# Fitting an antibody to a barstar family protein, one substitution at a time

A surface that mixes charged and greasy side chains poses an awkward chemical problem. Covering the nonpolar parts can drive binding, but it also strips water from nearby charges, which then need new partners. The target here, a barstar family protein from Stenotrophomonas rhizophila, presented such a site, with tryptophan, methionine and leucine sharing its helices and loops with arginine, glutamate and histidine.

Target sequence: MQALNISATIRLDFTPVTRWDEYHDAFVAAFGLPAFYGRNGHALLDCLSSLRDADTGMCRVVVAPGEVVLVQVDGLAAMPRELRESFIMTLELLSERCAAREQSSPIVLVII

The binder was an antibody Fv, made of heavy-chain and light-chain variable domains.

Starting design: VH: EVQLVQSGAEVKKPGSSVKVSCKASGGSFIDVIISWVRQAPGQGLEWMGAIIPDSGLTNYAQKFQGRVTITADESTSTAYMELSSLRSEDTAVYYCARYLFGMNDPVYWGQGTLVTVSS VL: NFMLTQPHSVSESPGKTVTISCTRSSGSISNIFVQWYQQRPGSAPTTVIYETNKRPSGVPDRFSGSIDSSSNSASLTISGLKTEDEADYYCQSFIIKKLQMIFGGGTKLTVL

Here is the predicted structure of the unmutated complex.
């Protein structure tokens, strides 16, 4: 069994998150999203889709080809339903975009 | 601002179908949810179904399952709702509504399309 | 999943304050976001409140939204009531994983 190659380990902290603004703040903090980040589902999906492309400048976190970022998610179960469901949908859509490029998702979740 | 422009009013006979279009401008059509909502005369708002245009993922209210088909064309930023086997009870104003999941953005509504089903 | 229940009608005089309630049938109101729509006769709905208490650009600050956990309800409050506020008002929430909009039955506001 080949070991998982990890470019970075980051924490995505949803524990203070009760509103959309705080939801996006969590991603900005965890991934280092730029000042022009659009703070919507499309913008988030674009940023996460670009994790393996350092040239875009979309994220401070960069994932090398064939590697993943290990994302430790805290507070997932307690967040408002709409926020939690939107997070899961974003990850599903990210996987679909990556599969269209014949790639696996760059994100591996650890629920804590 | 996002604008949603719908196709014009239609008069249909029972048993026929109608297809209403909803063209978005002024915003992203990718990674949004487009819902179709109808309102019979003097009645409230009734959700019919929705699509995520990027993925083609759809879901329909059970009441309309089998009669409604919602599609989207990303190249033209247009969503469509087709309702088949029309009855007089389907006389209503049909609205499209756009919600951008994953943000604090208001729902935007189309102007509505009156569909009248009569003999 | 759940229902949203509104009074059928409310009325109040110009210049006064009116509150329209929206009660969630099961589960906590605190775990969802509530939208409010105004619909004048012959017109499409327009959003006056989203994310429970936020106003879109162009909506007067006399429109406000709130929740009350003890009654498990959301409220739309209109202060300084004007005759042009006479309309039907709907509350709404999403079930994102089903792409579904859940509407209240609507409230007719009469300004006398």
């Amino acid at each position: 069994m080949q070991a998982l190659n990890i470019s970075a380990t980051i924490r995505l902290d949803f524990t203070p998150v009760t509103r959309w603004d705080e939801y996006h703040d969590a991603f900005v903090a965890a991934f280092g999203l730029p000042a022009f980040y659009g703070r919507n589902g499309h913008a988030l999906l674009d940023c996460l889709s670009s994790l393996r492309d350092a040239d875009t400048g979309m994220c401070r976190v960069v994932v090398a080809p064939g590697e993943v970022v290990l994302v430790q998610v805290d507070g997932l179960a307690a967040m408002p339903r709409e926020l939690r469901e939107s997070f899961i949908m974003t990850l599903e859509l990210l996987s679909e975009r990556c599969a269209a490029r014949e790639q696996s998702s760059p994100i591996v979740l650890v629920i804590i | 601002e996002v604008q949603l422009v719908q196709s014009g009013a239609e008069v249909k006979k029972p048993g026929s179908s109608v297809k209403v279009s909803c063209k978005a401008s002024g915003g992203s059509f990718i990674d949004v949810i487009i819902s179709w909502v109808r309102q019979a005369p003097g009645q409230g708002l009734e959700w019919m179904g929705a699509i995520i245009p990027d993925s083609g993922l759809t879901n329909y209210a059970q009441k309309f399952q089998g009669r409604v088909t919602i599609t989207a064309d990303e190249s033209t930023s247009t969503a469509y709702m087709e309702l088949s086997s029309l009855r007089s009870e389907d006389t209503a104003v049909y609205y499209c509504a756009r919600y951008l999941f994953g943000m604090n953005d208001p729902v935007y509504w189309g102007q509505g399309t009156l569909v009248t089903v009569s003999s | 999943n759940f229902m949203l229940t509104q009074p059928h009608s409310v009325s109040e005089s110009p210049g006064k304050t009116v509150t329209i309630s929206c009660t969630r049938s099961s589960g906590s109101i605190s775990n969802i976001f509530v939208q409010w729509y105004q619909q004048r006769p012959g017109s499409a709905p327009t959003t006056v409140i989203y994310e429970t208490n936020k106003r879109p650009s162009g909506v007067p600050d006399r429109f406000s939204g709130s929740i009350d956990s003890s009654s498990n309800s959301a409220s739309l409050t209109i202060s300084g009531l004007k005759t042009e506020d006479e309309a039907d008002y709907y509350c709404q929430s999403f079930i994102i994983k089903k792409l579904q909009m859940i509407f209240g039955g609507g409230t007719k506001l009469t300004v006398l």

All structures and binding outcomes described here were computational predictions, and none came from an assay. Residues are numbered sequentially along each chain, without a standard antibody scheme, and CDR denotes an antigen-binding loop. Each design made one substitution in the running best, initially the starting design, and was compared with it.

## 1. Heavy-chain M103F

Heavy-chain M103, in CDR-H3, rested against target N40. Replacing it with phenylalanine was predicted to weaken binding greatly.

The variant could not be placed reliably on the target, so its contacts were unknown. Methionine is slender and flexible, and a rigid ring may have been too broad for the same space.

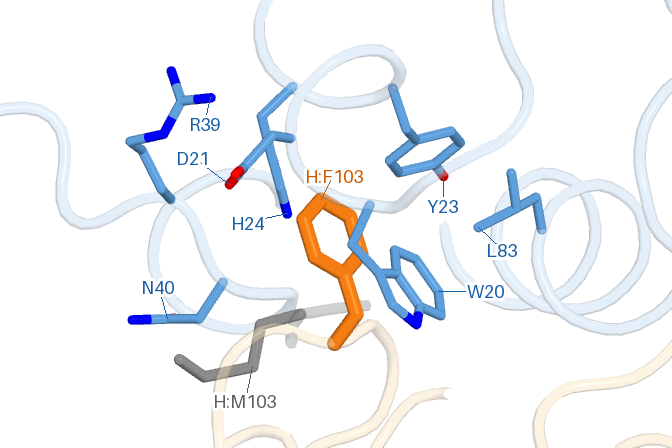
Heavy-chain M103F overlaid on the earlier pose, with the old side chain gray, the new one orange and target residues, including W20, H24 and N40, blue. In every panel, a dashed line is a polar contact in that particular model; a bond that most other predictions lack is treated as absent in the text.

## 2. Light-chain F33L

Light-chain F33, in CDR-L1, lay against target R19, W20, P80, E82 and L83. With leucine in its place, predicted binding was weaker.

Leucine only grazed target T18, R19, W20, E82 and L83. Elsewhere, heavy-chain F101 gained contact with target G41, but heavy-chain N104 lost its packing against target W20, and light-chain E51 lost its salt bridge to target R19. The smaller side chain apparently underfilled the patch and loosened neighboring contacts.

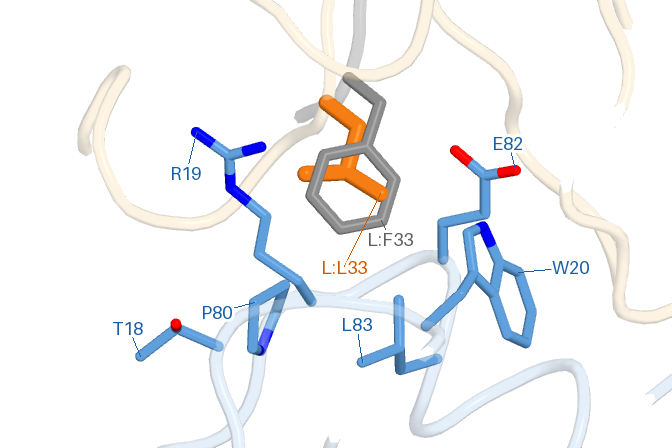
Light-chain F33L among target T18, R19, W20, P80, E82 and L83.

## 3. Heavy-chain M103P

Proline replaced heavy-chain M103, the CDR-H3 residue touching target N40. The substitution was computed to be strongly unfavorable.

No dependable complex emerged. Proline restricts the backbone and lacks methionine's reach, so it could have both distorted the loop and removed the contact.

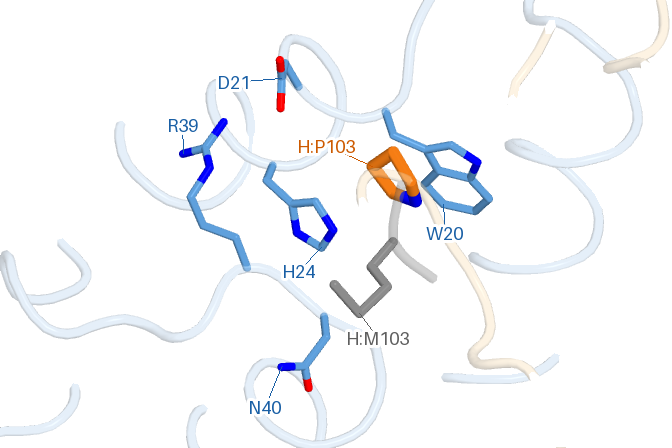
Heavy-chain M103P on the earlier pose, near target W20, H24, R39 and N40.

## 4. Heavy-chain Y99D

Heavy-chain Y99, in CDR-H3, formed a hydrogen bond with target E82. Predicted binding was far weaker with aspartate there.

The bound arrangement was uncertain. Aspartate was probably unable to replace the long tyrosine as a hydrogen-bond donor, and its negative charge may have repelled the glutamate.

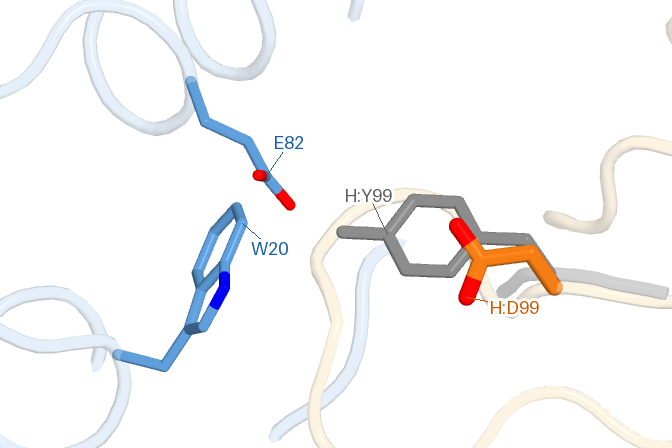
Heavy-chain Y99D on the earlier pose, with target W20 and E82.

## 5. Light-chain E51W

Light-chain E51, in CDR-L2, nestled against target R19 and W20, made backbone-mediated hydrogen bonds with both and formed a salt bridge with the arginine. A change to tryptophan was predicted to weaken binding sharply.

The new contacts could not be established. A large, neutral ring cannot pair charges with arginine, and it may also have crowded this closely fitted polar network.

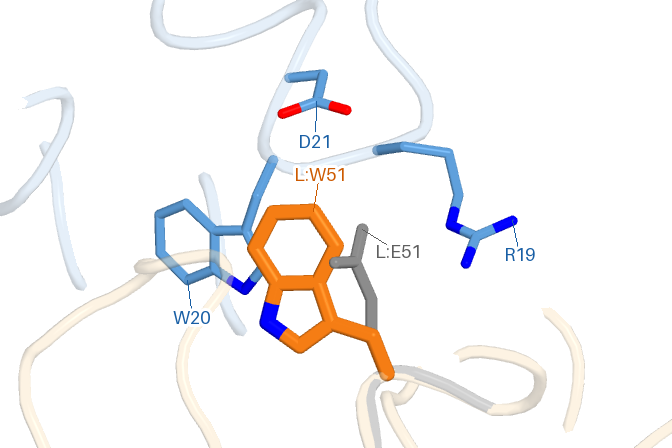
Light-chain E51W on the earlier pose, beside target R19, W20 and D21.

## 6. Heavy-chain N104R

Heavy-chain N104, in CDR-H3, leaned on target W20. Arginine at this position was computed to be highly unfavorable.

With no trustworthy structure, the cause remained open. A long, charged side chain may simply not have fitted where the compact, neutral asparagine met the tryptophan.

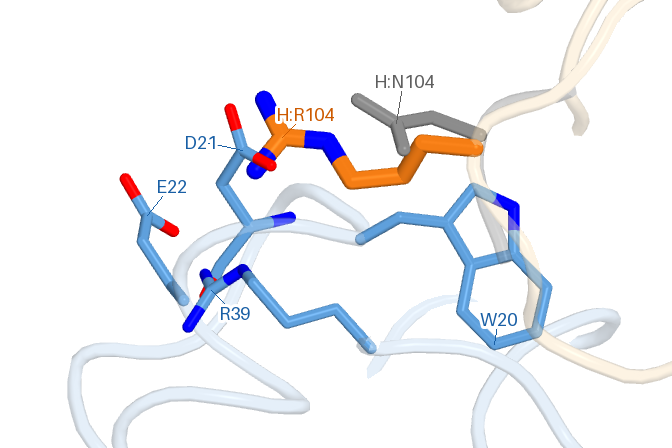
Heavy-chain N104R on the earlier pose, with target W20, D21, E22 and R39.

## 7. Light-chain F33I

Isoleucine took the place of light-chain F33, whose ring covered the patch around target W20 and P80. Predicted binding became much weaker.

The antibody's placement was unreliable. Isoleucine is the same size as leucine but branches nearer the backbone, which may have added a poor fit to the cost of losing the ring.

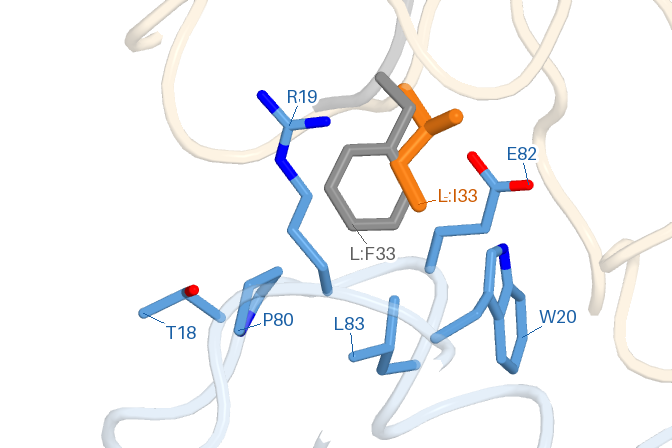
Light-chain F33I with target R19, W20, P80, E82 and L83.

## 8. Heavy-chain G102T

Heavy-chain G102, in CDR-H3, used its backbone to hydrogen-bond with target H24 and the backbone of target G41. Substituting threonine was predicted to weaken binding severely.

No clear binding geometry was obtained. Glycine permits close approaches and unusual backbone angles, and a branched side chain could have interfered with either.

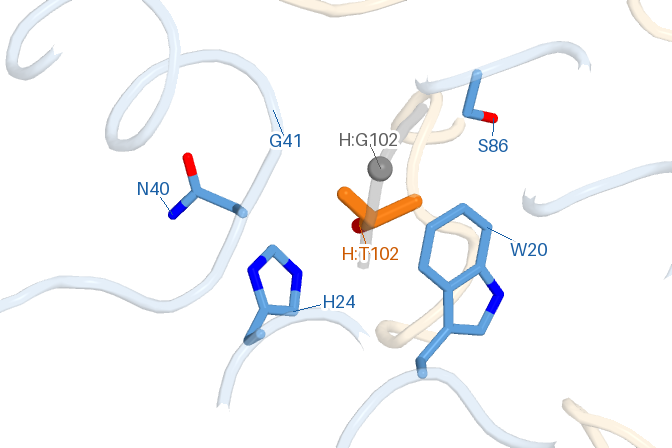
Heavy-chain G102T on the earlier pose, near target H24, N40, G41 and S86.

## 9. Heavy-chain G102R

The same heavy-chain glycine, with its backbone bonds to target H24 and G41, was changed to arginine. This was computed to be very unfavorable.

The complex was again poorly defined. Since threonine and arginine differ so much, their shared outcome suggested that the loop depended on having no side chain here.

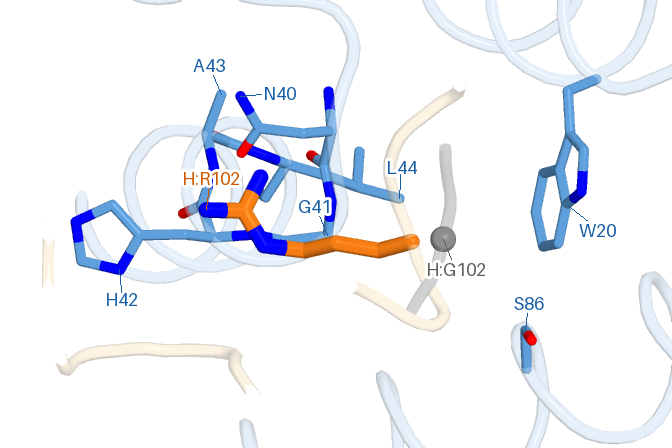
Heavy-chain G102R on the earlier pose, near target W20, N40, G41 and H42.

## 10. Light-chain K97T

Light-chain K97, in CDR-L3, lay along target E85 and hydrogen-bonded to it through the backbone, while sitting near the like charge of target R81. With threonine there, predicted binding was far weaker.

No reliable contacts could be assigned. Any relief from repulsion was apparently outweighed, perhaps because lysine's long, positive side chain suited the glutamate or because threonine disturbed the loop.

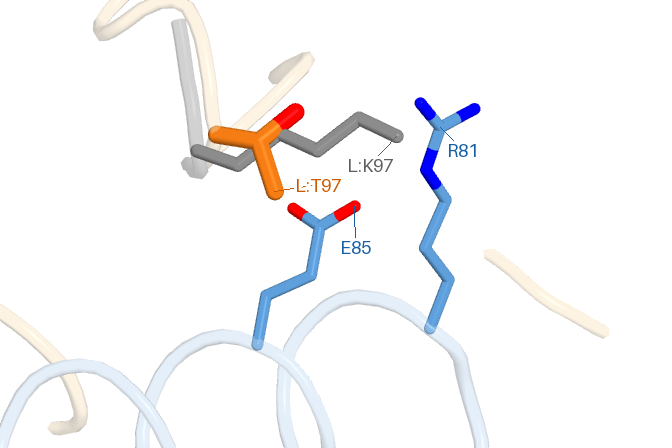
Light-chain K97T on the earlier pose, with target R81 and E85.

## 11. Light-chain F33S

Serine replaced light-chain F33 at the patch that included target W20, P80 and L83. The change was predicted to weaken binding by a wide margin.

The variant lacked a convincing bound structure. Small, polar serine would be expected to leave bare most of the surface that the ring had covered. The starting design remained the running best.

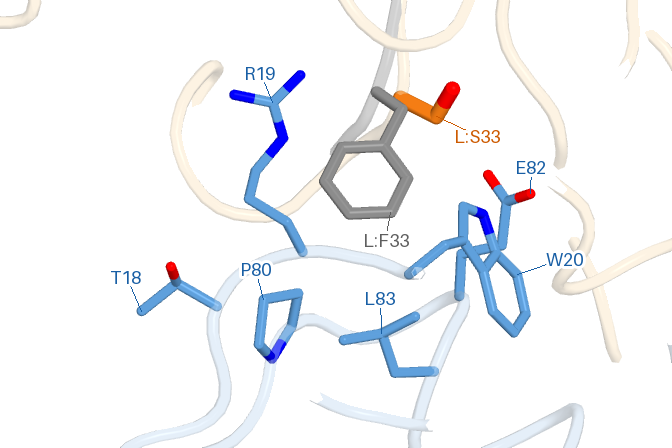
Light-chain F33S on the earlier pose, among target R19, W20, P80 and L83.

## 12. Heavy-chain S55Y

Heavy-chain S55, in CDR-H2, only brushed target L93 and E96. Changing it to tyrosine was predicted to strengthen binding greatly, and this design became the running best.

The ring settled against target L45 and L93. Heavy-chain F101 also gained contact with target G41, while heavy-chain I52 lost its packing against target M89. Tyrosine probably helped by covering nonpolar surface that serine was too short to use.

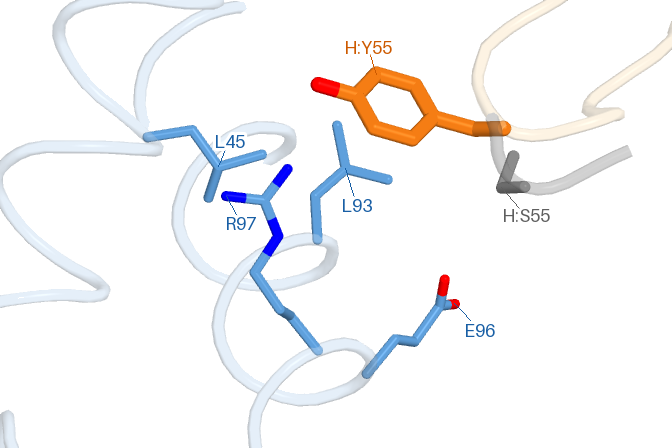
Heavy-chain S55Y beside target L45, L93, E96 and R97.

## 13. Light-chain F33V

With heavy-chain S55Y carried forward, valine replaced light-chain F33 over target W20, P80 and their neighbors. The substitution was computed to be strongly unfavorable.

Its binding mode was unresolved. Taken with leucine, isoleucine and serine, valine suggested that this position needed the breadth of a flat ring, with hydrophobicity alone being insufficient.

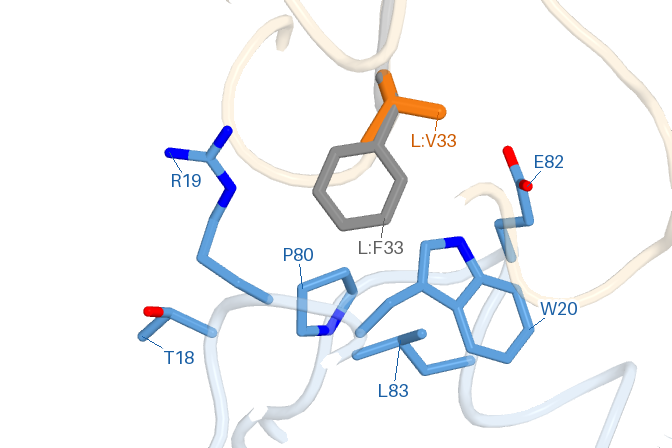
Light-chain F33V on the earlier pose, among target R19, W20, P80 and E82.

## 14. Heavy-chain M103L

Heavy-chain M103, still against target N40, was exchanged for leucine. Predicted binding was weaker, so methionine stayed.

Leucine kept that contact, but heavy-chain Y55 lost its packing against target L45, as did heavy-chain F101 against target G41. The branched side chain may have nudged the surrounding loops. A need for methionine's unbranched flexibility would also fit the phenylalanine and proline results.

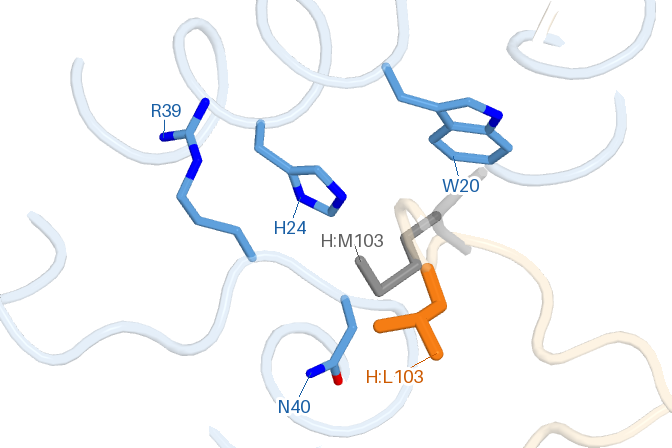
Heavy-chain M103L with target W20, H24, R39 and N40.

## 15. Light-chain E51Y

Tyrosine replaced light-chain E51, the salt-bridge partner of target R19 and a hydrogen-bond partner of the target W20 backbone. This was predicted to weaken binding drastically.

No well-defined complex resulted. Tyrosine can form hydrogen bonds, but like tryptophan it is bulky and uncharged. Either feature could have been responsible, and these designs did not separate them.

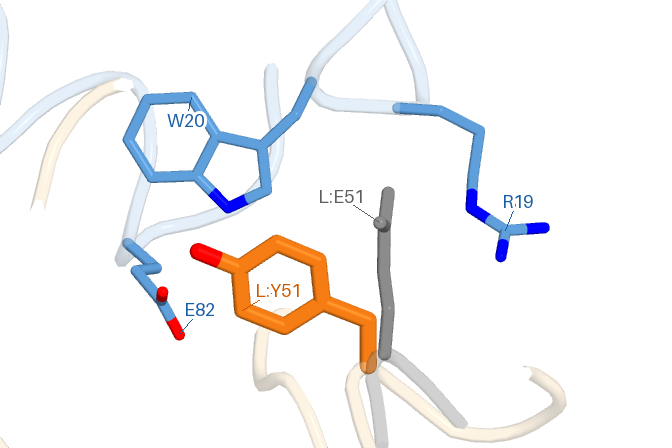
Light-chain E51Y on the earlier pose, near target R19, W20 and E82.

## 16. Heavy-chain D54E

Heavy-chain D54, in CDR-H2, made only glancing contact with target H42. Lengthening it to glutamate was computed to be favorable, and the substitution joined heavy-chain S55Y in the running best.

Glutamate formed a hydrogen bond with the histidine, probably because its extra methylene brought the same acidic group within reach. Heavy-chain D31 also gained packing against target G41 and a hydrogen bond to its backbone, while heavy-chain F101 lost its own backbone bond to that glycine.

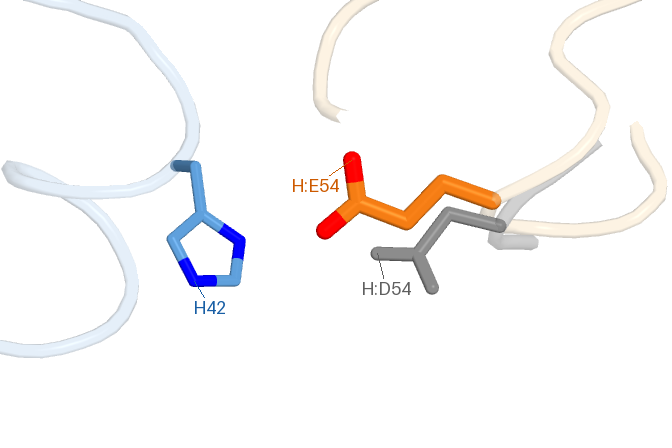
Heavy-chain D54E beside target H42.

## 17. Heavy-chain I52L

Heavy-chain I52, in CDR-H2, by now scarcely reached target M89. Predicted binding was stronger with leucine, and this design became the running best.

Leucine made no consistent contact with the target, and the only gain was light-chain I96 packing against target E85. These contacts did not readily explain the result, although moving the side chain's branch point may have helped the loop settle.

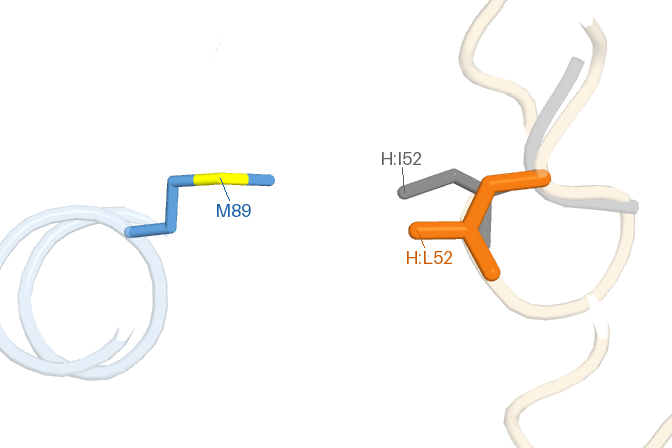
Heavy-chain I52L with target M89.

## What this target wants from a binder

The best design overall carried heavy-chain I52L, D54E and S55Y, with the light chain unchanged. Its predicted binding was far stronger than that of the starting design, and its interface was modelled with confidence.

Final design: VH: EVQLVQSGAEVKKPGSSVKVSCKASGGSFIDVIISWVRQAPGQGLEWMGAILPEYGLTNYAQKFQGRVTITADESTSTAYMELSSLRSEDTAVYYCARYLFGMNDPVYWGQGTLVTVSS VL: NFMLTQPHSVSESPGKTVTISCTRSSGSISNIFVQWYQQRPGSAPTTVIYETNKRPSGVPDRFSGSIDSSSNSASLTISGLKTEDEADYYCQSFIIKKLQMIFGGGTKLTVL

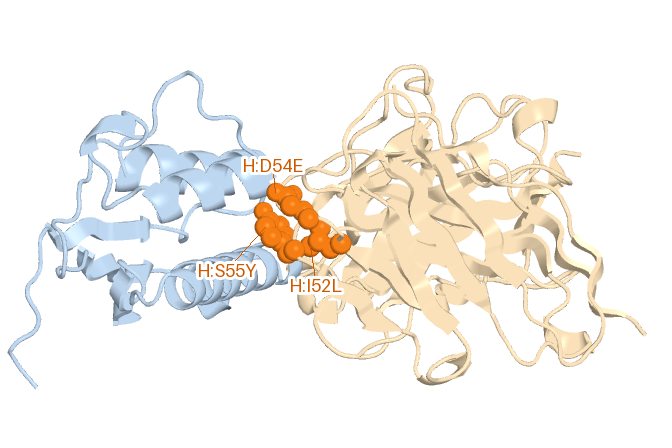
The whole final complex, with the target pale blue, the binder pale orange and side chains that differ from the start as orange spheres.

The predictions favored aromatic rings over the target's nonpolar patches. Light-chain F33 covered the region around target W20, P80 and L83, and heavy-chain Y55, the source of the largest predicted gain, covered target L45 and L93. Heavy-chain F101 lay against target M89 and L93, though it was never varied.

At polar sites, they favored partners with suitable charge and reach: light-chain E51 for target R19, light-chain K97 for target E85 and heavy-chain E54 for target H42. In CDR-H3, they favored glycine at heavy-chain 102, flexible methionine at 103 and compact asparagine at 104. Tyrosine was preferred to aspartate at heavy-chain 99, although its hydrogen bond was not among the final contacts, and leucine was preferred to isoleucine at heavy-chain 52, perhaps indirectly.

The changes to avoid, by these predictions, were shrinking light-chain F33, replacing light-chain E51 with an aromatic residue, shortening light-chain K97 to threonine, and adding bulk, branching, rigidity or charge at the tested CDR-H3 positions. The favored course was to preserve those close contacts and adjust CDR-H2, where side chains had been only lightly engaged with the target.